Tuning a helical minibinder against a Chloroflexota phosphatase

A loop phenylalanine, next in sequence to an aspartate, is the landmark of this site on a tyrosine specific protein phosphatases domain-containing protein from Chloroflexota. The binder is a helical miniprotein of 87 residues. All structures and outcomes here are computed, with no binding measurement behind them.

Target sequence: MTLTHIPLGAPGQVYRSPMPFSRFDANGRLLKAYQDAGVQVVVMLSSDAEGLERAGKDLRKAYAAAGMQVIYFPIEDFGVPGDLKGLNEALNAAIAQALTGKHLAVHCLAGLGRTGMFLALMARRLLRVNGRRAIEYVREYLPGAVQTEEQTQLVIEDRG

Starting binder: SVPLTPADRELKAEILEYLAEVERRAENGEDLGAEQVADLVESEMRLFEHQRSKRGAAPDDPGNREFRAELERRLAAFEERMRRLQQ

Folding the sequences together gives this model.
């Protein structure tokens, strides 16, 4: 099962997933799982180029055709964003959607490193916990969340 | 063949310990979600390969290939056990 609910205390449900149609979505059914779960907003942490390479699709076009909004904030695989202002804008947008009751899916490729980092940053803000607590919390639902030391440090050092 | 660094050996050990732990839990009858275990192992193997590529290891470097083969064997056995528990 690739779509995981991460309880963040908002009226909108926040889900983690790997990239739809990628090797981590072997049956190709993850986008339908988004629809069945009522996902209205996709936080896409992979680039369009990565989506074409790894899923063979224009993912943003697929999400739009399914009636889903996209918050597009690509991060390099195994990396951290260099644009912290853009990161905060993406986080604020995702949190605002969740607070209005919209359901979100957050994904990268495997749904662990970049996705875990983003979810931990959302948890810091929504659950009002420090970065170490946020990582531990996300890992209770998603073992292996936040893969690199740089990703861990970004979550720990975040002020917001 | 690119030699393993201490960091490479540590990551390899962590992946193997995770597998040993899920194997123990499966032996105790826990339903662990075989797909989720496989996805985690694959993602950590990709991290291992990524770190070694920075030191010149090609994707088919023998150290990568041998470790991937071991992980695939153990995952296949784990997946079969999970399938049998569902019968």
């Amino acid at each position: 099962m690739t779509l995981t609910h991460i309880p963040l205390g908002a009226p909108g449900q926040v889900y983690r997933s790997p990239m739809p149609f990628s090797r981590f979505d072997a049956n190709g059914r993850l986008l339908k799982a988004y629809q069945d779960a009522g996902v209205q907003v996709v936080v896409m942490l992979s680039s369009d180029a990565e989506g074409l390479e790894r899923a063979g699709k224009d993912l943003r076009k697929a999400y739009a055709a399914a009636g889903m909004q996209v918050i597009y904030f690509p991060i390099e695989d195994f990396g951290v964003p260099g644009d912290l202002k853009g990161l905060n804008e993406a986080l604020n947008a995702a949190i605002a959607q969740a607070l209005t009751g919209k359901h979100l899916a957050v994904h990268c490729l495997a749904g662990l490193g970049r996705t875990g980092m983003f979810l931990a940053l959302m948890a810091r803000r929504l659950l009002r916990v420090n970065g170490r607590r946020a990582i531990e919390y996300v890992r209770e639902y998603l073992p292996g969340a936040v893969q690199t030391e740089e990703q861990t440090q970004l979550v720990i050092e975040d002020r917001g | 063949s690119v030699p393993l660094t201490p960091a490479d050996r540590e990551l390899k050990a962590e992946i193997l310990e995770y597998l040993a732990e899920v194997e123990r839990r499966a032996e105790n009858g826990e339903d662990l979600g075989a797909e989720q275990v496989a996805d985690l192992v694959e993602s950590e193997m990709r991290l291992f390969e990524h770190q070694r590529s920075k030191r010149g290891a090609a994707p088919d470097d023998p150290g990568n290939r041998e470790f991937r083969a071991e992980l695939e064997r153990r995952l296949a056995a784990f997946e079969e056990r999970m399938r049998r528990l569902q019968q």

At the outset, the binder's second helix lies along the site. Its Arg46, Leu47 and His50 gather around that landmark, the target's Phe78, while its Asp39 and Glu42 rest against the target's Phe24. Each trial is compared with the parent sequence, meaning the best design so far.

The first trial, L47F+H50F, is expected to reduce affinity. Both binder positions already touch the target's Phe78, both phenylalanines still do, and Phe47 also reaches the target's Thr148. Clustering aromatic rings is often favorable, so the contacts do not explain the loss.

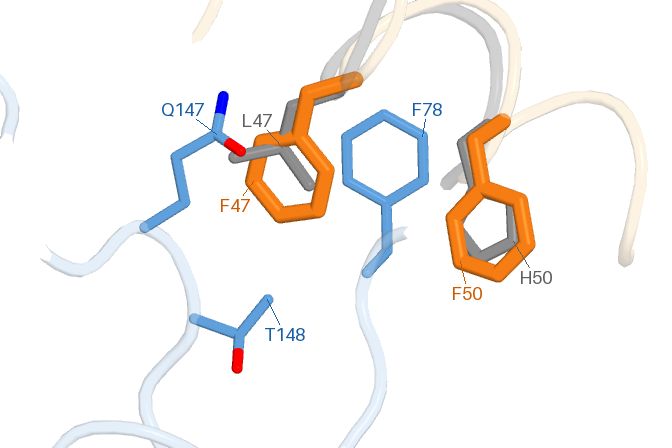
L47F+H50F beside the target's Phe78, Gln147 and Thr148, with old side chains gray, new ones orange and target residues blue. Each close-up shows one of several predicted models, with close polar atoms joined by dashes; the description keeps to bonds found in a majority of the models.

With Y18W, predicted affinity decreases sharply. Tyr18, on the binder's first helix, has no steady contact with the target, and the tryptophan variant cannot be placed with confidence. That leaves no reliable contacts to interpret.

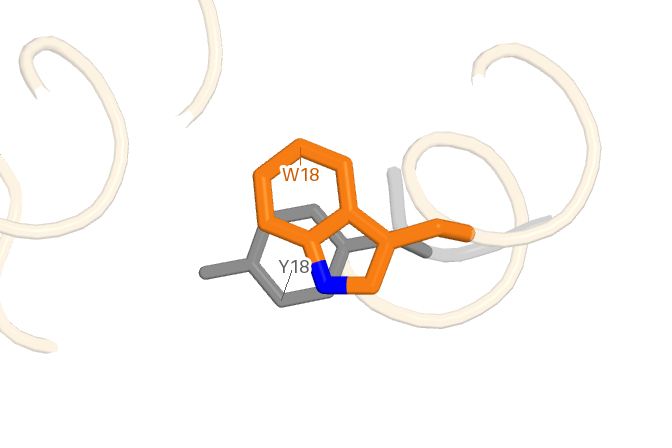
Y18W, with no target residue near enough to draw.

E44I+R68Y is predicted to be strongly deleterious. In the parent sequence, Glu44 hydrogen bonds to the target's Gln147, and Arg68, on the third helix, sits near the target's like-charged Arg23. Tyrosine would remove that repulsion, while isoleucine cannot make the hydrogen bond. The modelled complex becomes uncertain, and either change could be responsible.

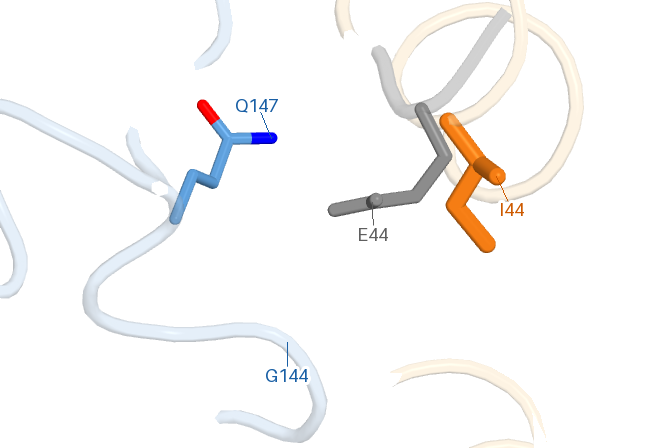
E44I near the target's Gly144 and Gln147.

For E35D+R68W, the predicted effect is strongly negative. The binder's Glu35 hydrogen bonds to the backbone of the target's Met1, and the shorter aspartate may fall short, but no dependable binding mode emerges to check this. As in the previous trial, an aromatic replaces Arg68 alongside another change, so its own effect remains unknown.

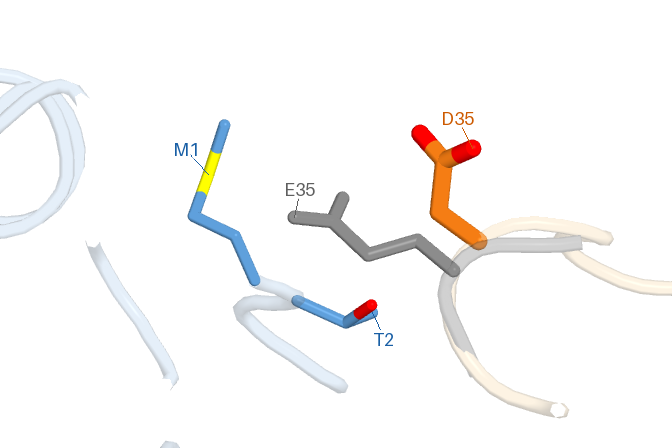
E35D near the target's Met1 and Thr2.

D39E is expected to reduce affinity. The binder's Asp39 lies against the target's Phe24, and glutamate keeps both that contact and the charge. The extra methylene adds flexibility without finding a new partner, which may be the cost.

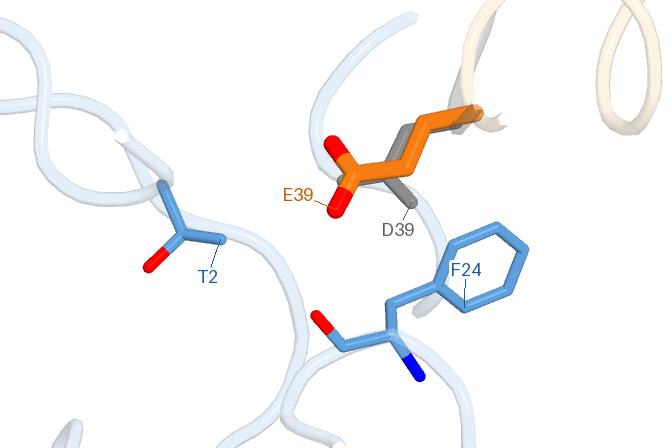
D39E beside the target's Thr2 and Phe24.

Predicted affinity decreases with E35L. The binder's Glu35 gives up its hydrogen bond to the backbone of the target's Met1, and leucine simply leans against that residue. Nonpolar contact appears to be a poor exchange for the polar bond.

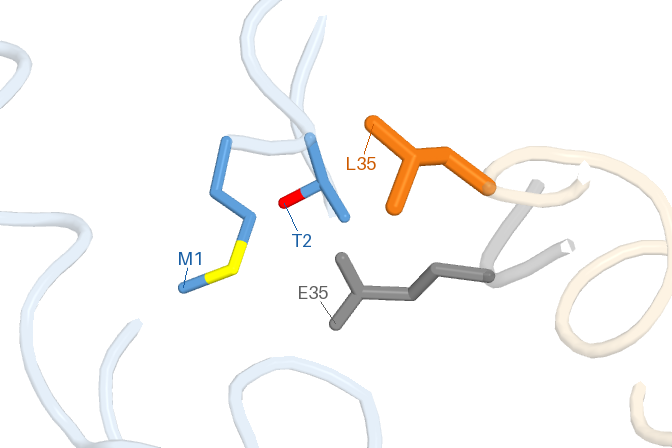
E35L beside the target's Met1 and Thr2.

S43A is expected to enhance affinity. The binder's Ser43 hydrogen bonds to the target's Gln147 through both side chain and backbone. Alanine keeps only the backbone bond, and neighboring Glu44 loses its own bond to Gln147. Alanine favors helices and has no hydroxyl to strip of water, which may outweigh these losses near the target's nonpolar Phe24, Ala110 and Leu112. The change is carried forward.

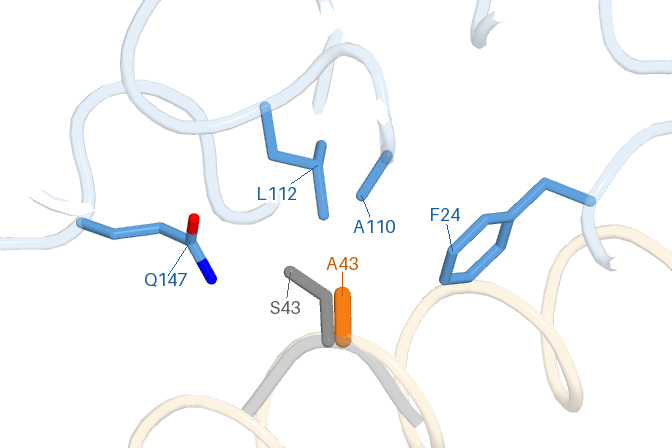
S43A among the target's Phe24, Ala110, Leu112 and Gln147.

Y18W, now tried alongside Ala43, is predicted to be deleterious. Where the binder's tyrosine has no steady partner, tryptophan reaches the target's Pro143 and Gly144. The binder's Leu40 also gains contact with the target's Leu112, but Ala43 loses its backbone bond to Gln147. The binder seems to shift, at a cost the new packing does not repay.

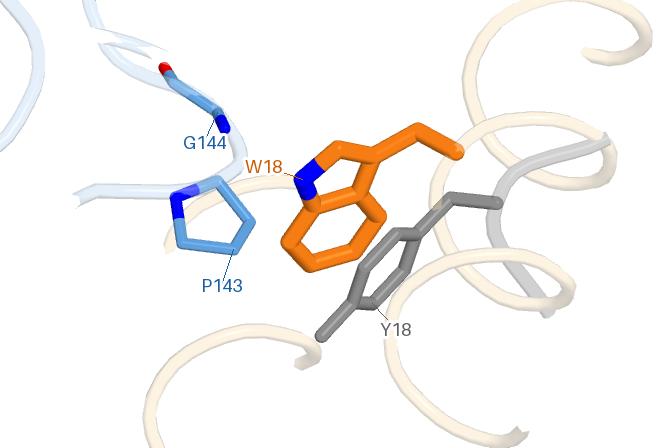
Y18W by the target's Pro143 and Gly144, with the old binder overlaid on the new pose.

L40K+E42Q is expected to reduce affinity greatly. The binder's Leu40 rests on the target's Pro143, while Glu42 touches Arg23 and Phe24 and forms a salt bridge with the arginine. The pair puts a charge into a nonpolar contact and neutralizes one side of the bridge. Either could explain why the model finds no convincing arrangement.

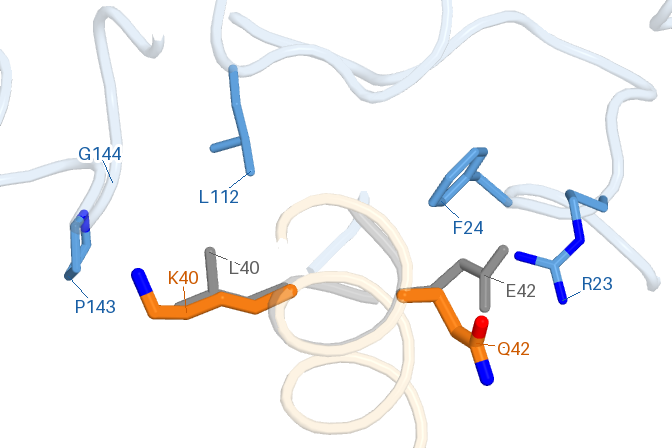
L40K+E42Q near the target's Arg23, Phe24, Leu112, Pro143 and Gly144.

Predicted affinity increases with L40F+E44Q. The binder's Leu40 contacts the target's Pro143, whereas phenylalanine spans both Pro143 and Leu112. Position 44 only grazes the target, at Gly144 and Gln147 before and at Leu112 and Gln147 after. Elsewhere, the binder's Lys54 gains a salt bridge to the target's Glu150, and Ala43 loses its backbone bond to Gln147. Fuller coverage of the nonpolar patch is a plausible cause, though the two changes are not tested separately. Both enter the parent sequence.

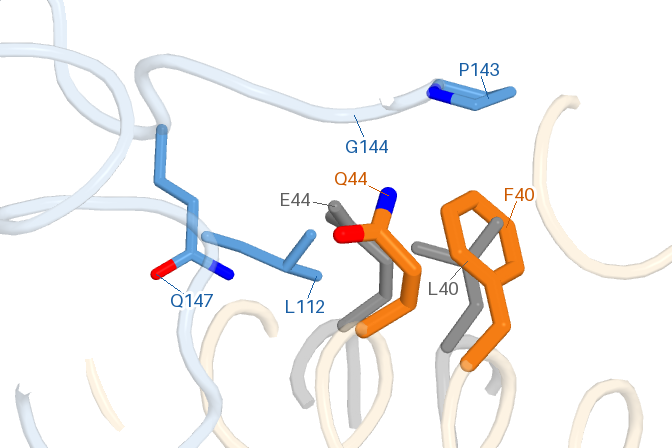
L40F+E44Q by the target's Leu112, Pro143, Gly144 and Gln147.

The predicted effect of A43P+R46F is strongly negative. The binder's Ala43 now sits against the target's Phe24, and Arg46 touches Phe78 and forms a salt bridge with Asp77, despite lying near the target's positive Arg54. Phenylalanine cannot keep that bridge, and proline tends to distort a helix. The variant has no reliable placement, and both changes are suspects.

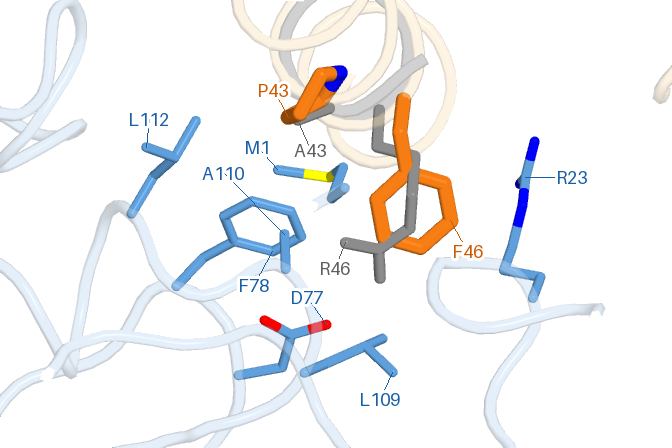
A43P+R46F near the target's Met1, Arg23, Asp77, Phe78, Leu109, Ala110 and Leu112.

With E42K+R46N, predicted affinity again decreases steeply. These changes remove the binder's side of the salt bridges to the target's Arg23 and Asp77, and lysine would bring a like charge toward Arg23. No trustworthy complex results, consistent with a need for complementary charge at one or both positions.

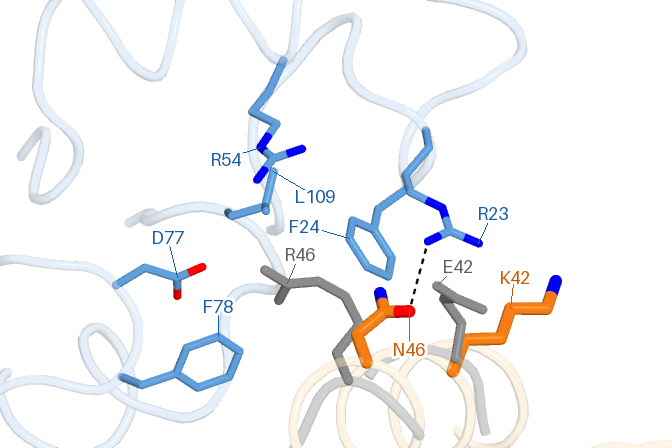
E42K+R46N near the target's Arg23, Phe24, Arg54, Asp77, Phe78 and Leu109.

A43E is predicted to be deleterious. The binder's alanine touches the target's Phe24, whereas glutamate reaches Ala110 and Leu112 and hydrogen bonds to Gln147. Meanwhile, the binder's Glu42 loses contact with Phe24. Placing a large, charged group among nonpolar neighbors probably costs more than the hydrogen bond returns.

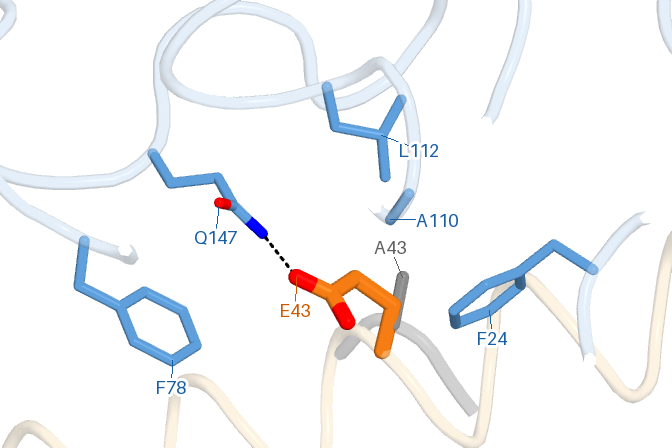
A43E among the target's Phe24, Phe78, Ala110, Leu112 and Gln147.

F40Y is expected to reduce affinity severely. The binder's Phe40 lies across the target's Leu112 and Pro143, and adding just a hydroxyl leaves the binding mode unresolved. That patch may offer neither room nor a partner for a polar tip.

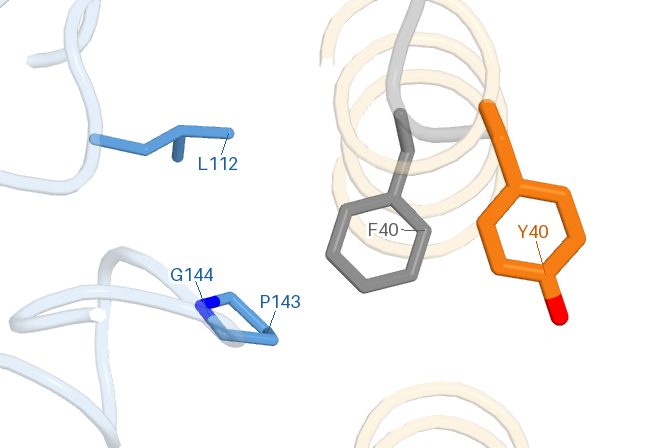
F40Y by the target's Leu112, Pro143 and Gly144.

Y18W, tried with Phe40 and Gln44 also in place, is expected to enhance affinity. The binder's Tyr18 still lacks a steady contact, but tryptophan settles against the target's Arg139 and Gly144. More of the first helix joins in: Val22 and Arg25 touch the target's Pro143, and Arg25 hydrogen bonds to the backbone of Glu140. Since this same change is unfavorable in earlier backgrounds, L40F+E44Q may position the binder so that the larger ring becomes useful. Trp18 is kept.

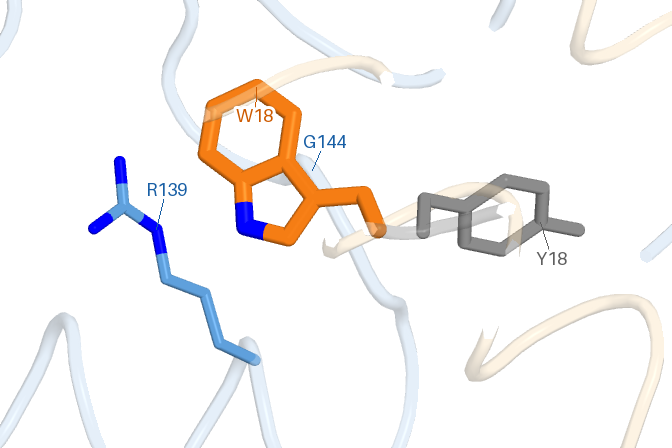
Y18W by the target's Arg139 and Gly144, with the old binder overlaid on the new pose.

A43P on its own is predicted to be strongly deleterious. Proline keeps alanine's contact with the target's Phe24, adds Ala110 and Leu112, and makes a backbone hydrogen bond to Gln147, while the binder's Leu32 leaves the target's Met1. Proline lacks the amide hydrogen needed mid-helix, so strain may override the added contacts.

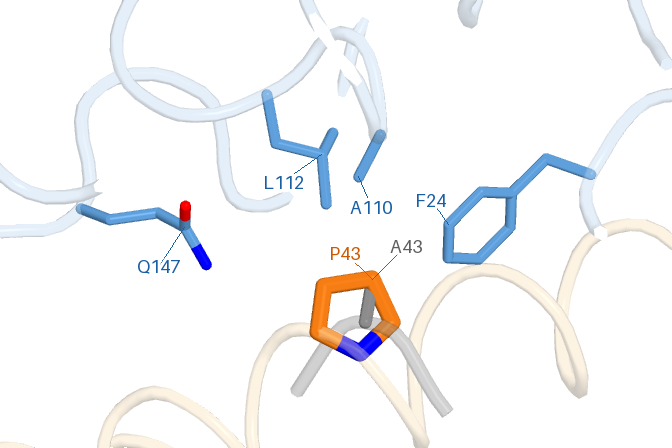
A43P among the target's Phe24, Ala110, Leu112 and Gln147.

For L32M, the predicted effect is large and negative. Leu32, in the loop between the binder's first two helices, rests on the target's Met1, but methionine finds no steady contact. The first helix also loses its links from Trp18 to Gly144, Val22 to Pro143 and Arg25 to the Glu140 backbone. The branched leucine may help hold that helix in place.

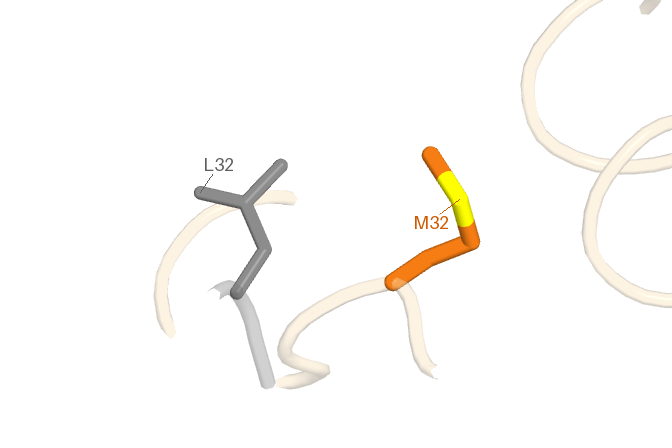
L32M, with the old binder overlaid on the new pose and no target residue near enough to draw.

Predicted affinity decreases heavily with F40V+A43D. In the parent sequence, Phe40 contacts the target's Leu112 and Ala43 contacts Phe24. Valine has less reach, aspartate brings charge to a nonpolar spot, and both suit helices poorly. The variant cannot be positioned reliably, and the two effects cannot be separated.

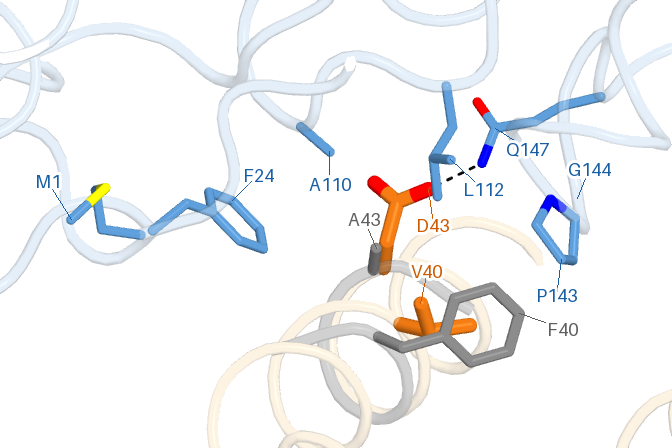
F40V+A43D near the target's Met1, Phe24, Ala110, Leu112, Pro143, Gly144 and Gln147.

The best design overall carries Y18W+L40F+S43A+E44Q. Its predicted affinity is far higher than that of the starting binder, and its interface is modelled with confidence.

Final binder: SVPLTPADRELKAEILEWLAEVERRAENGEDLGAEQVADFVEAQMRLFEHQRSKRGAAPDDPGNREFRAELERRLAAFEERMRRLQQ

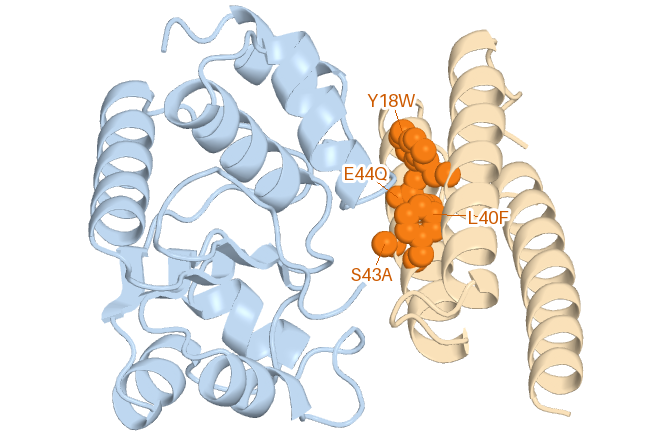
The final complex, with the target pale blue, the binder pale orange and side chains that differ from the start as orange spheres.

For this target, the predictions favor a second helix that combines nonpolar packing with matched charges. Binder position 40 suits phenylalanine against the target's Leu112, introduced together with glutamine at 44, and position 43 suits a small, helix-forming alanine against Phe24. The binder's Asp39 and Glu42 pair with the target's Arg23, Arg46 with Asp77, and Lys54 with Glu150, while Leu47 and His50 cover Phe78. With these in place, the predictions favor tryptophan at 18 against the target's Arg139 and Gly144, backed by Val22 and Arg25 on Pro143 and by Leu32 on Met1.

They disfavor proline or glutamate at binder position 43, tyrosine at 40, methionine at 32, leucine at 35, glutamate at 39, and phenylalanines at both 47 and 50. Removing the charge partners at 42 or 46 also looks risky, though it is only tried in combinations. Extra contacts alone do not ensure higher predicted affinity, and a change is best judged in the sequence that will carry it.